# Editing a nanobody against a WYL domain-containing protein

Target, a WYL domain-containing protein from Paenibacillaceae: MSKKKIAEQLGKQEESINLVVELGPKAIAQFKKYHPLKMTISYTNPYQTTAILKTFLNVHHPDELTEITNWLLFLGADIKVREIPKEVVEELQDRVEVLGNK

Starting nanobody, numbered sequentially along the chain: QVQLQESGGGLVAAGGSLRLSCAASGNVSSILAMGWYRQAPGKERELVASINLADRTNYADSVKGRFTISRDNAKNTVYLAMASLKPEDTAVYYCAAATYFTLASLNSLLGNFDYWGQGTQVTVSS

Here is the predicted structure of the unmutated complex.
């Protein structure tokens, strides 16, 4: 029972990680003010000037896809995206094309 | 760490065709985009074609309609099919891979290319 419960929880979170983002100091400050999902960051140095966000994004939930896409655009240039679902890349590129040049 | 190995270059007559291949190895799961650049003697290196993990492609204006980039995920290999070759296409062709995006590189559709192959020579005779 507890073993099955633990495996279920780990499977949902750890095995399904599909978004990995490195945050600089400005992005960390913005993350603390607002972030759309129940996400956490792990600092990569003792001065807390860089961090890594790792999370599962359910790309089949349109609201989650939209919220993450908007949030990534809001964070701007102070992030490096290391792992990202292709559906989020598609949405980002579609939005950039609409806003900038078709 | 990502390693890139090009192949398929050579000498070809104008109007001819070649297919370049770029096999990726090492930490291939970190690759978010791949592309081909070329550099002719005395010229700046220029983007020829790129493809990202969502299969969005980008081509230099000078090669549109003649070159096609494609990907085989099972082999971690990217191809550049080159047709209707012109002497102006003579260059060293470099495979490149991006292992991260910034928002700026997503806007440009290029990625931040941080790994490069050694290059393969393509020579188009008139």
């Amino acid at each position: 029972m507890s073993k099955k419960k633990i495996a279920e929880q780990l499977g949902k979170q750890e095995e399904s990680i599909n978004l990995v983002v490195e945050l600089g100091p400005k992005a960390i400050a913005q993350f603390k003010k607002y972030h759309p999902l129940k996400m956490t960051i792990s600092y990569t140095n003792p001065y807390q000037t860089t961090a890594i966000l790792k999370t599962f994004l359910n790309v089949h939930h349109p609201d989650e896809l939209t919220e993450i896409t908007n949030w990534l655009l809001f964070l701007g240039a102070d992030i490096k995206v290391r792992e990202i679902p292709k559906e989020v890349v598609e949405e980002l590129q579609d939005r950039v094309e609409v806003l900038g040049n078709k | 760490q990502v390693q890139l190995q090009e192949s398929g270059g050579g000498l070809v007559a104008a109007g001819g065709s070649l297919r370049l291949s770029c096999a990726a190895s090492g930490n291939v799961s970190s690759i978010l985009a791949m592309g081909w650049y070329r550099q002719a003697p005395g010229k700046e290196r220029e983007l020829v074609a790129s493809i990202n993990l969502a299969d969005r492609t980008n081509y230099a204006d000078s090669v549109k309609g003649r070159f096609t980039i494609s990907r085989d995920n099972a082999k971690n290999t990217v191809y550049l099919a080159m047709a209707s070759l012109k002497p102006e296409d003579t260059a060293v062709y470099y495979c490149a891979a991006a292992t991260y995006f910034t928002l700026a590189s997503l806007n440009s559709l290029l990625g931040n290319f941080d790994y490069w192959g050694q290059g393969t020579q393509v020579t188009v005779s008139s």

All structures and binding effects described here are computed, not measured.

## 1. Leu106Asp

Q: How is Leu106Asp predicted to affect the nanobody's binding?

A: It enhances predicted binding, and this candidate becomes the parent, the design on which further edits are made. Leu106, in the binder's CDR3 loop, rests against target Leu92, whereas Asp106 has no stable partner. The contacts do not explain why giving up this hydrophobic pairing helps.

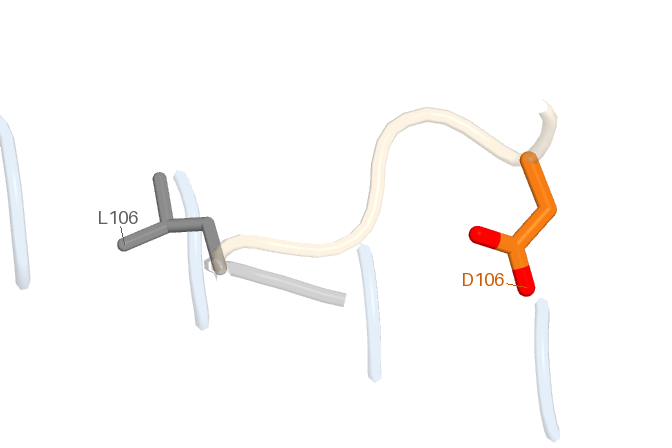
Leu106Asp, with the old binder laid onto the new pose, shows the old side chain in gray and the new in orange; target residues, blue in close-ups, are too distant to appear. Dashes in these pictures mark polar contacts in a single prediction; the text counts only contacts that most of the models share.

## 2. Leu53Ser + Phe101Gly

Q: What does Leu53Ser + Phe101Gly do to binding?

A: It greatly weakens predicted binding, and the parent stays. In the parent, Leu53 of CDR2 lies against target Lys86 and Val89, while binder Phe101 forms a backbone-to-backbone hydrogen bond with target Val81. The candidate cannot be placed reliably. Lost hydrophobic bulk or a looser backbone could be responsible, but the two edits are not separated.

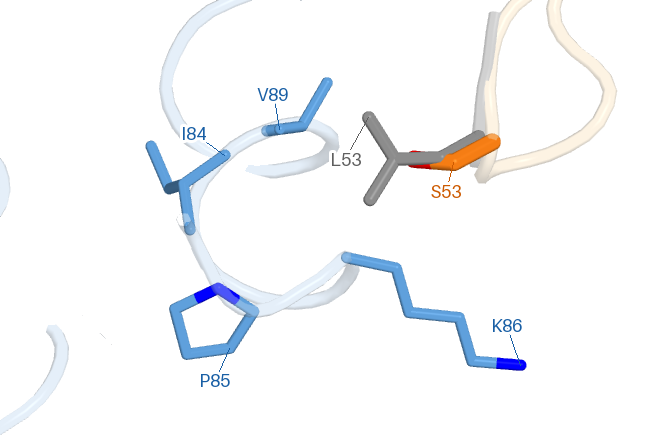
Leu53Ser, laid onto the parent's pose, is shown beside target Ile84, Pro85, Lys86 and Val89.

## 3. Tyr100Phe

Q: Is the Tyr100Phe candidate worse at binding the target than the parent?

A: Yes, it is predicted to be worse, and it is dropped. Both rings sit against Lys80 and Arg82 on a target strand. Phenylalanine lacks only the hydroxyl, which suggests that this group is useful beside those charged side chains, although no specific hydrogen bond accounts for it.

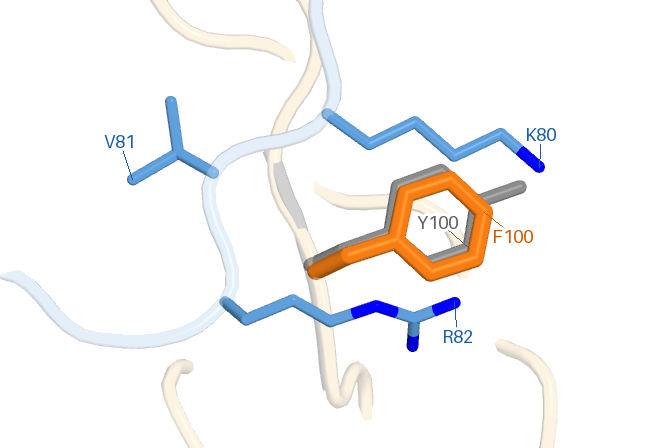
Tyr100Phe is shown with target Lys80, Val81 and Arg82.

## 4. Arg56Asn + Tyr100Phe

Q: Does Arg56Asn + Tyr100Phe improve binding, or is it a liability?

A: The pair is a major predicted liability and is not kept. The parent's Arg56, in CDR2, leans on target Gln93 and forms salt bridges with Asp94 and Glu97. The candidate has no dependable pose, so neither these contacts nor the ring's packing on target Lys80 and Arg82 can be followed. Tyr100Phe alone costs less, which suggests that Arg56Asn adds to the damage.

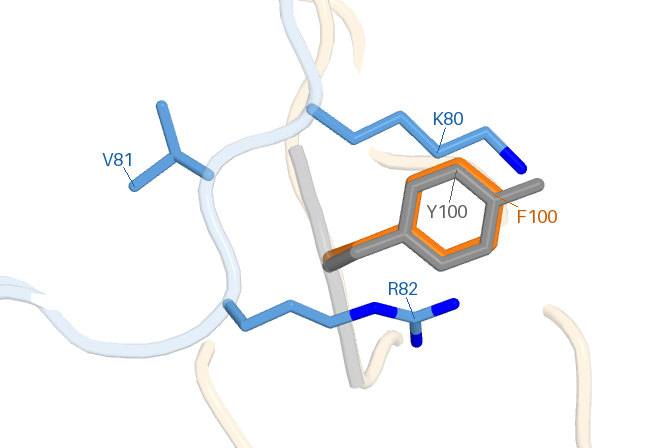
The Tyr100Phe edit of this pair appears beside target Lys80, Val81 and Arg82.

## 5. Tyr100His

Q: How does Tyr100His affect the nanobody's binding?

A: It impairs computed binding, so Tyr100 stays. Histidine still meets target Lys80 and Arg82, and binder Thr102 gains a contact with that lysine, so the contacts offer no clear cause. With phenylalanine also falling short, the site may prefer tyrosine's combination of a large ring and a polar tip.

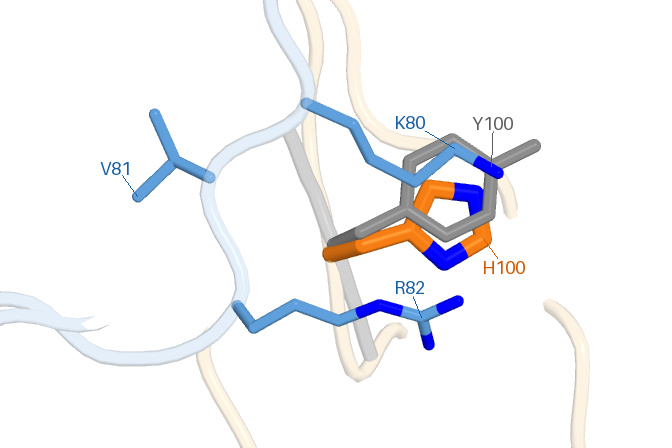
Tyr100His is drawn with target Lys80, Val81 and Arg82.

## 6. Leu53Gln

Q: What does Leu53Gln do to binding?

A: It weakens modelled binding and is discarded. Glutamine keeps leucine's contact with target Val89 and adds a hydrogen bond to the backbone of Ile84, but loses Lys86. Elsewhere, binder Leu109 picks up target Val96. The new hydrogen bond may not repay the cost of drawing a polar amide out of water.

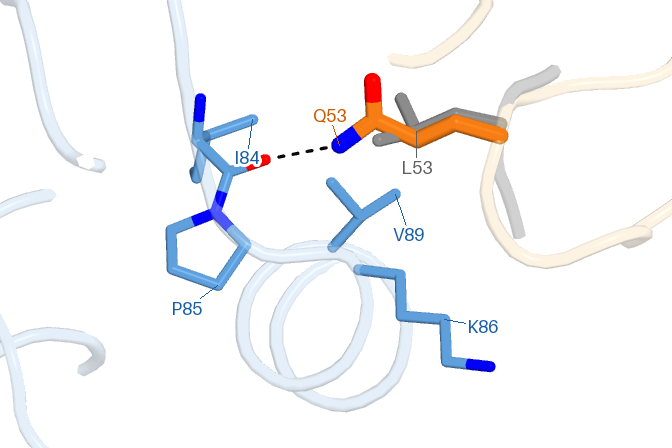
Leu53Gln appears with target Ile84, Pro85, Lys86 and Val89.

## 7. Leu53Phe

Q: Does the Leu53Phe candidate bind less well than the parent?

A: Yes, its predicted binding is worse, and leucine remains. The ring keeps target Lys86 and Val89 and also reaches Ile84 and Pro85, but neighboring binder Ala54 loses its hold on target Val89 and Glu90. A bulkier side chain plausibly gains its own contacts by displacing the rest of the loop.

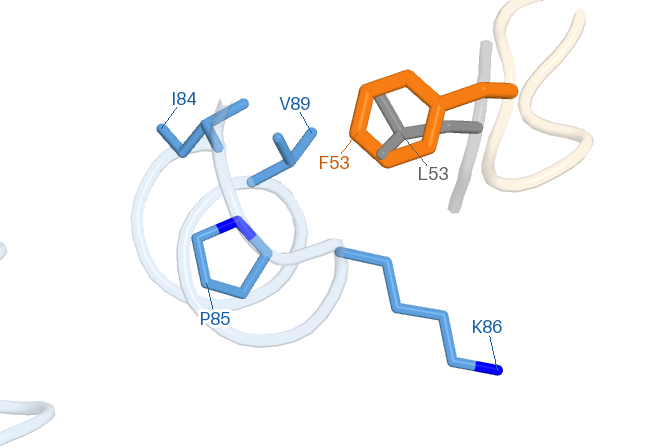
Leu53Phe is shown beside target Ile84, Pro85, Lys86 and Val89.

## 8. Leu109Ser

Q: Does Leu109Ser improve binding, or is it a liability?

A: It is a predicted liability, so the parent stands. Leu109 in CDR3 rests on Gln93 of a target helix, while serine makes no lasting contact. Binder Leu32 and Thr102 gain contacts with target Arg82 and Lys80, respectively, but these apparently cannot replace a nonpolar side chain long enough to reach the helix.

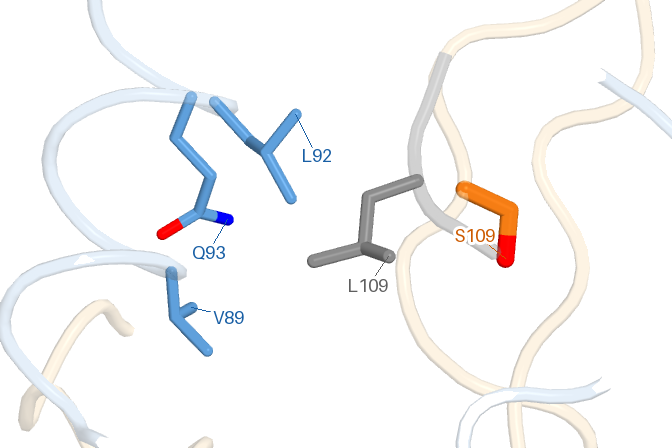
Leu109Ser is drawn with target Val89, Leu92 and Gln93.

## 9. Asn52Leu

Q: What effect does Asn52Leu have on binding?

A: It severely impairs predicted binding and is rejected. Asn52 in CDR2 hydrogen-bonds to target Gln93, and with leucine there, no convincing bound arrangement emerges. Leucine is similar in size but its side chain cannot hydrogen-bond, so the amide probably matters in this parent, either for that contact or for the loop's shape.

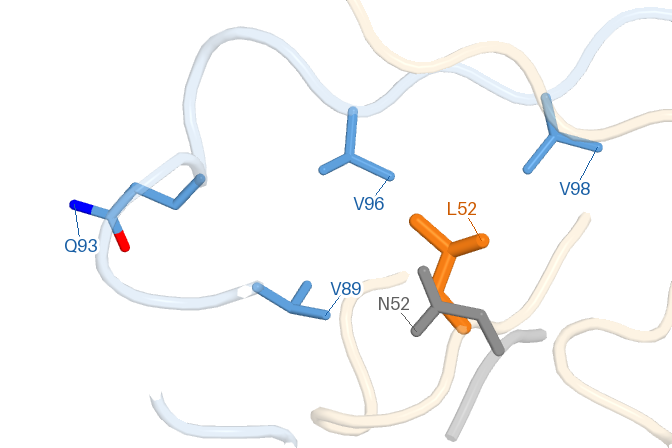
Asn52Leu appears with target Val89, Gln93, Val96 and Val98.

## 10. Leu53Trp + Arg56His

Q: What does Leu53Trp + Arg56His do to binding?

A: It sharply weakens computed binding, and neither edit is kept. The parent's Leu53 touches target Lys86 and Val89, and its Arg56 engages target Gln93, Asp94 and Glu97. The candidate's placement is too uncertain to assign contacts. Tryptophan may crowd the site, and histidine is shorter and more rigid than arginine, but the blame cannot be divided.

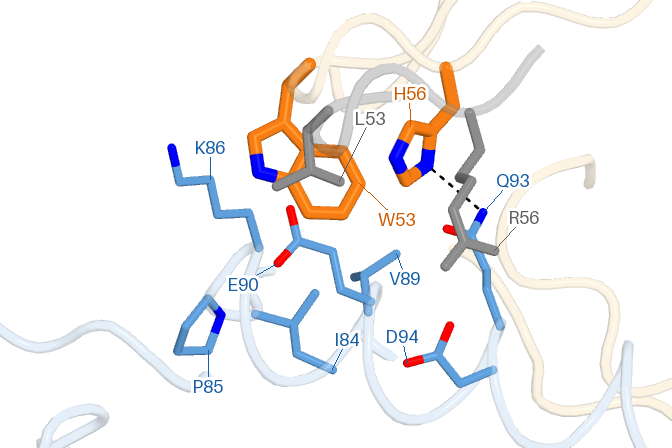
Leu53Trp + Arg56His is shown with target residues including Lys86, Val89, Gln93 and Asp94.

## 11. Leu32Gly

Q: Is the Leu32Gly candidate worse at binding than the parent?

A: Yes, it is predicted to be far worse, and Leu32 stays. This CDR1 leucine only grazes target Val81, Arg82 and Ile84, yet the glycine candidate has no reliable pose. Such light contacts hardly explain the loss. Leucine may instead brace the binder's loops, which flexible glycine would do poorly.

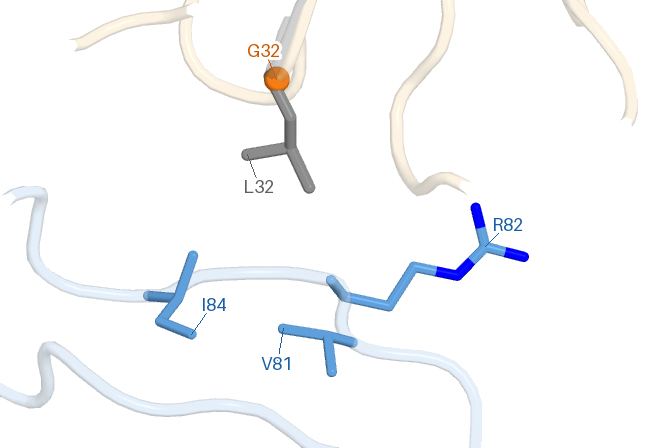
Leu32Gly, laid onto the parent's pose, appears beside target Val81, Arg82 and Ile84.

## 12. Leu53Gly

Q: Does Leu53Gly help binding, or is it a liability?

A: It is a large liability in the prediction and is dropped. Glycine removes the side chain that meets target Lys86 and Val89, leaving no trustworthy pose. Together with the glutamine and phenylalanine results, this suggests that binder position 53 needs a medium-sized hydrophobic residue.

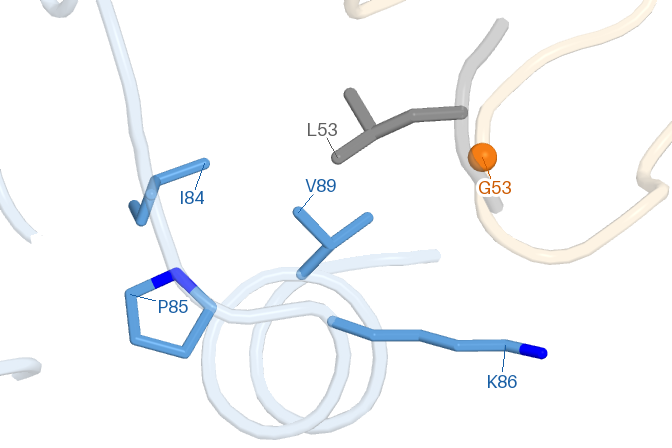
Leu53Gly is drawn with target Ile84, Pro85, Lys86 and Val89.

## 13. Leu110Val

Q: How does Leu110Val affect the nanobody's binding?

A: It enhances predicted binding and joins Leu106Asp in the new parent. Leu110 in CDR3 has no regular target partner, whereas valine brushes target Glu97 and Leu99. The pose shifts, and binder Arg56 loses its salt bridge to target Glu97. The gain may owe more to a reseated loop than to valine's faint contacts.

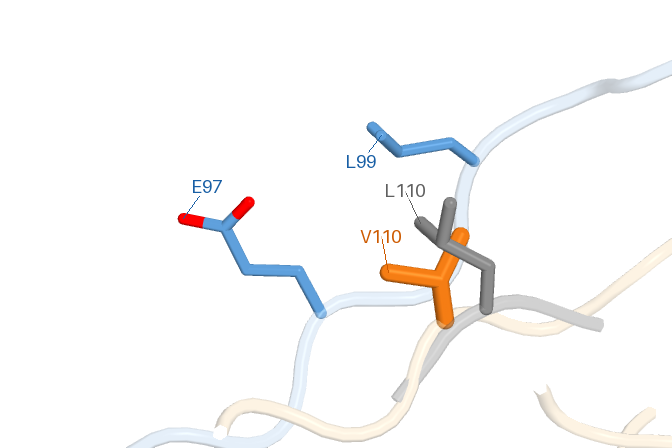
Leu110Val is shown with target Glu97 and Leu99.

## 14. Phe113His

Q: What does Phe113His do to binding?

A: Nothing notable; predicted binding holds about steady, and the parent is retained. Binder Phe113 skims target Leu99, while histidine has no consistent contact. The binder moves, regaining the hydrogen bond from its Asn52 to target Gln93 and the salt bridge from its Arg56 to target Glu97. These extra polar contacts bring no evident net benefit.

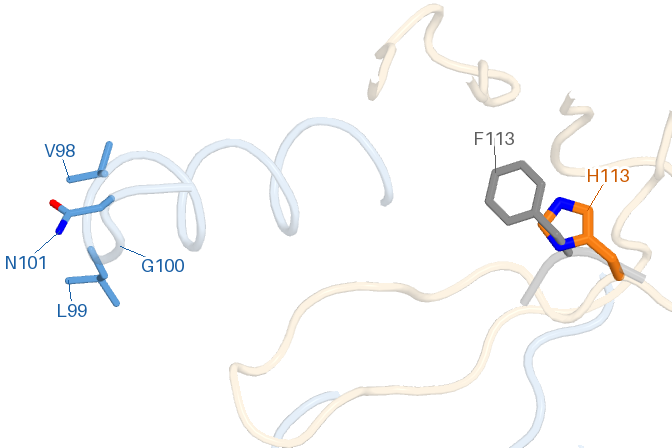
Phe113His appears with target Val98, Leu99, Gly100 and Asn101.

## 15. Arg56Asn

Q: Is the Arg56Asn candidate worse at binding than the parent?

A: Yes, its computed binding is much worse, and it is set aside. Arginine lies against target Gln93 and Asp94 and forms a salt bridge with the latter. Asparagine keeps only Gln93, in an altered pose. Lost charge need not be the cause, since the short polar amide also lacks arginine's long hydrocarbon stem for packing on the helix.

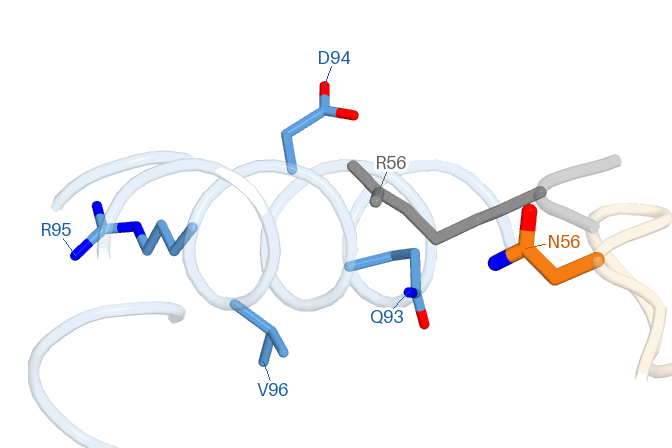
Arg56Asn is drawn with target Gln93, Asp94, Arg95 and Val96.

## 16. Arg56Leu + Asn107Gly

Q: Does Arg56Leu + Asn107Gly improve binding, or is it a liability?

A: It improves predicted binding, and both edits enter the parent. Leu56 keeps the contact with target Gln93 but gives up Asp94. In CDR3, Asn107 rests on target Leu73, whereas glycine lightly touches Leu73, Leu92 and Val96. The binder repositions, and its Leu53 loses target Val89.

The salt bridge is therefore dispensable in this combination. Leucine may supply nonpolar packing that asparagine at 56 cannot, and glycine removes a polar group from beside a hydrophobic patch. Neither edit is tested alone, so neither can take the credit.

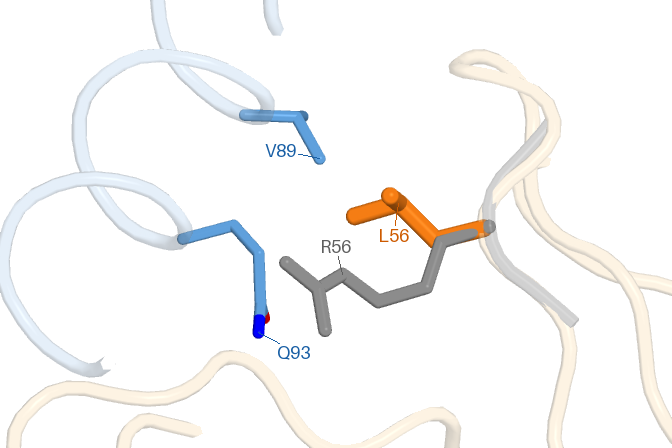
Arg56Leu, with the old binder laid onto the new pose, is shown beside target Val89 and Gln93.

## 17. Gly111Pro

Q: What effect does Gly111Pro have on binding?

A: It enhances modelled binding and is carried forward. Neither glycine nor proline at this CDR3 position makes a persistent target contact, but binder Phe101 now packs against target Val81. Proline restricts the backbone, so it may act indirectly by holding the loop in a suitable shape.

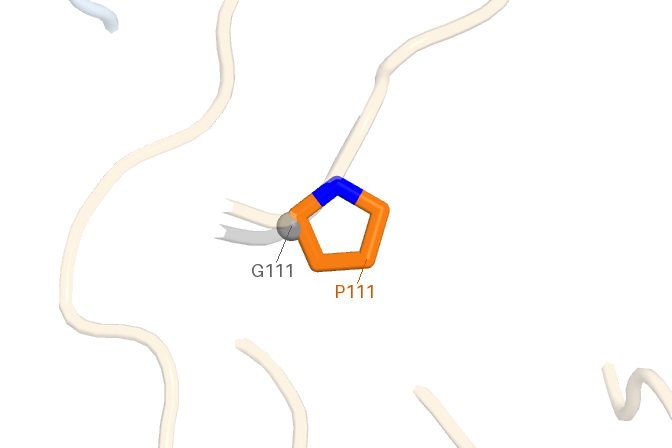
Gly111Pro is shown with no target residue near enough to be drawn.

## The best design and what the target wants

The best design carries Arg56Leu + Leu106Asp + Asn107Gly + Leu110Val + Gly111Pro. It is predicted to bind far better than the starting nanobody, and its interface is modelled with confidence.

Final sequence: QVQLQESGGGLVAAGGSLRLSCAASGNVSSILAMGWYRQAPGKERELVASINLADLTNYADSVKGRFTISRDNAKNTVYLAMASLKPEDTAVYYCAAATYFTLASDGSLVPNFDYWGQGTQVTVSS

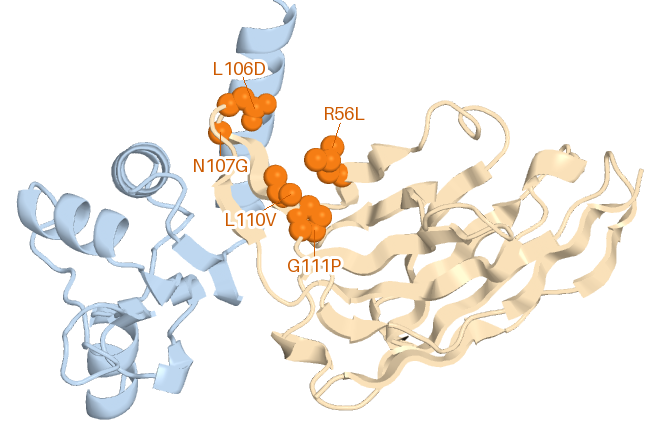
The whole final complex shows the target in pale blue and the binder in pale orange, with side chains that differ from the start as orange spheres.

Along the target's strand, the predictions favor keeping the binder's CDR3 contacts. Tyr100 lies against target Lys80 and Arg82 and outperforms phenylalanine and histidine. Binder Phe101 pairs its backbone with target Val81 and packs against Val81 and Ile84. Two untested binder residues add support: Thr99 hydrogen-bonds to target Arg82, and Leu103 covers target Leu73, Gly76 and Ile79.

Along the target's helix, they favor modest nonpolar side chains. Binder Leu53, Ala54 and Leu56 meet target Lys86, Val89 and Gln93, respectively, and binder Leu109 meets target Val89 and Leu92. Leu56 is supported only in company with Gly107. Binder Asp106, Val110 and Pro111 are also favored despite little direct contact, perhaps because they shape CDR3.

The predictions argue against glycine at binder positions 32 and 53, glutamine or phenylalanine at 53, leucine at 52, asparagine at 56 and serine at 109. Overall, they favor well-fitted packing on the strand and helix over simply adding hydrogen bonds or salt bridges.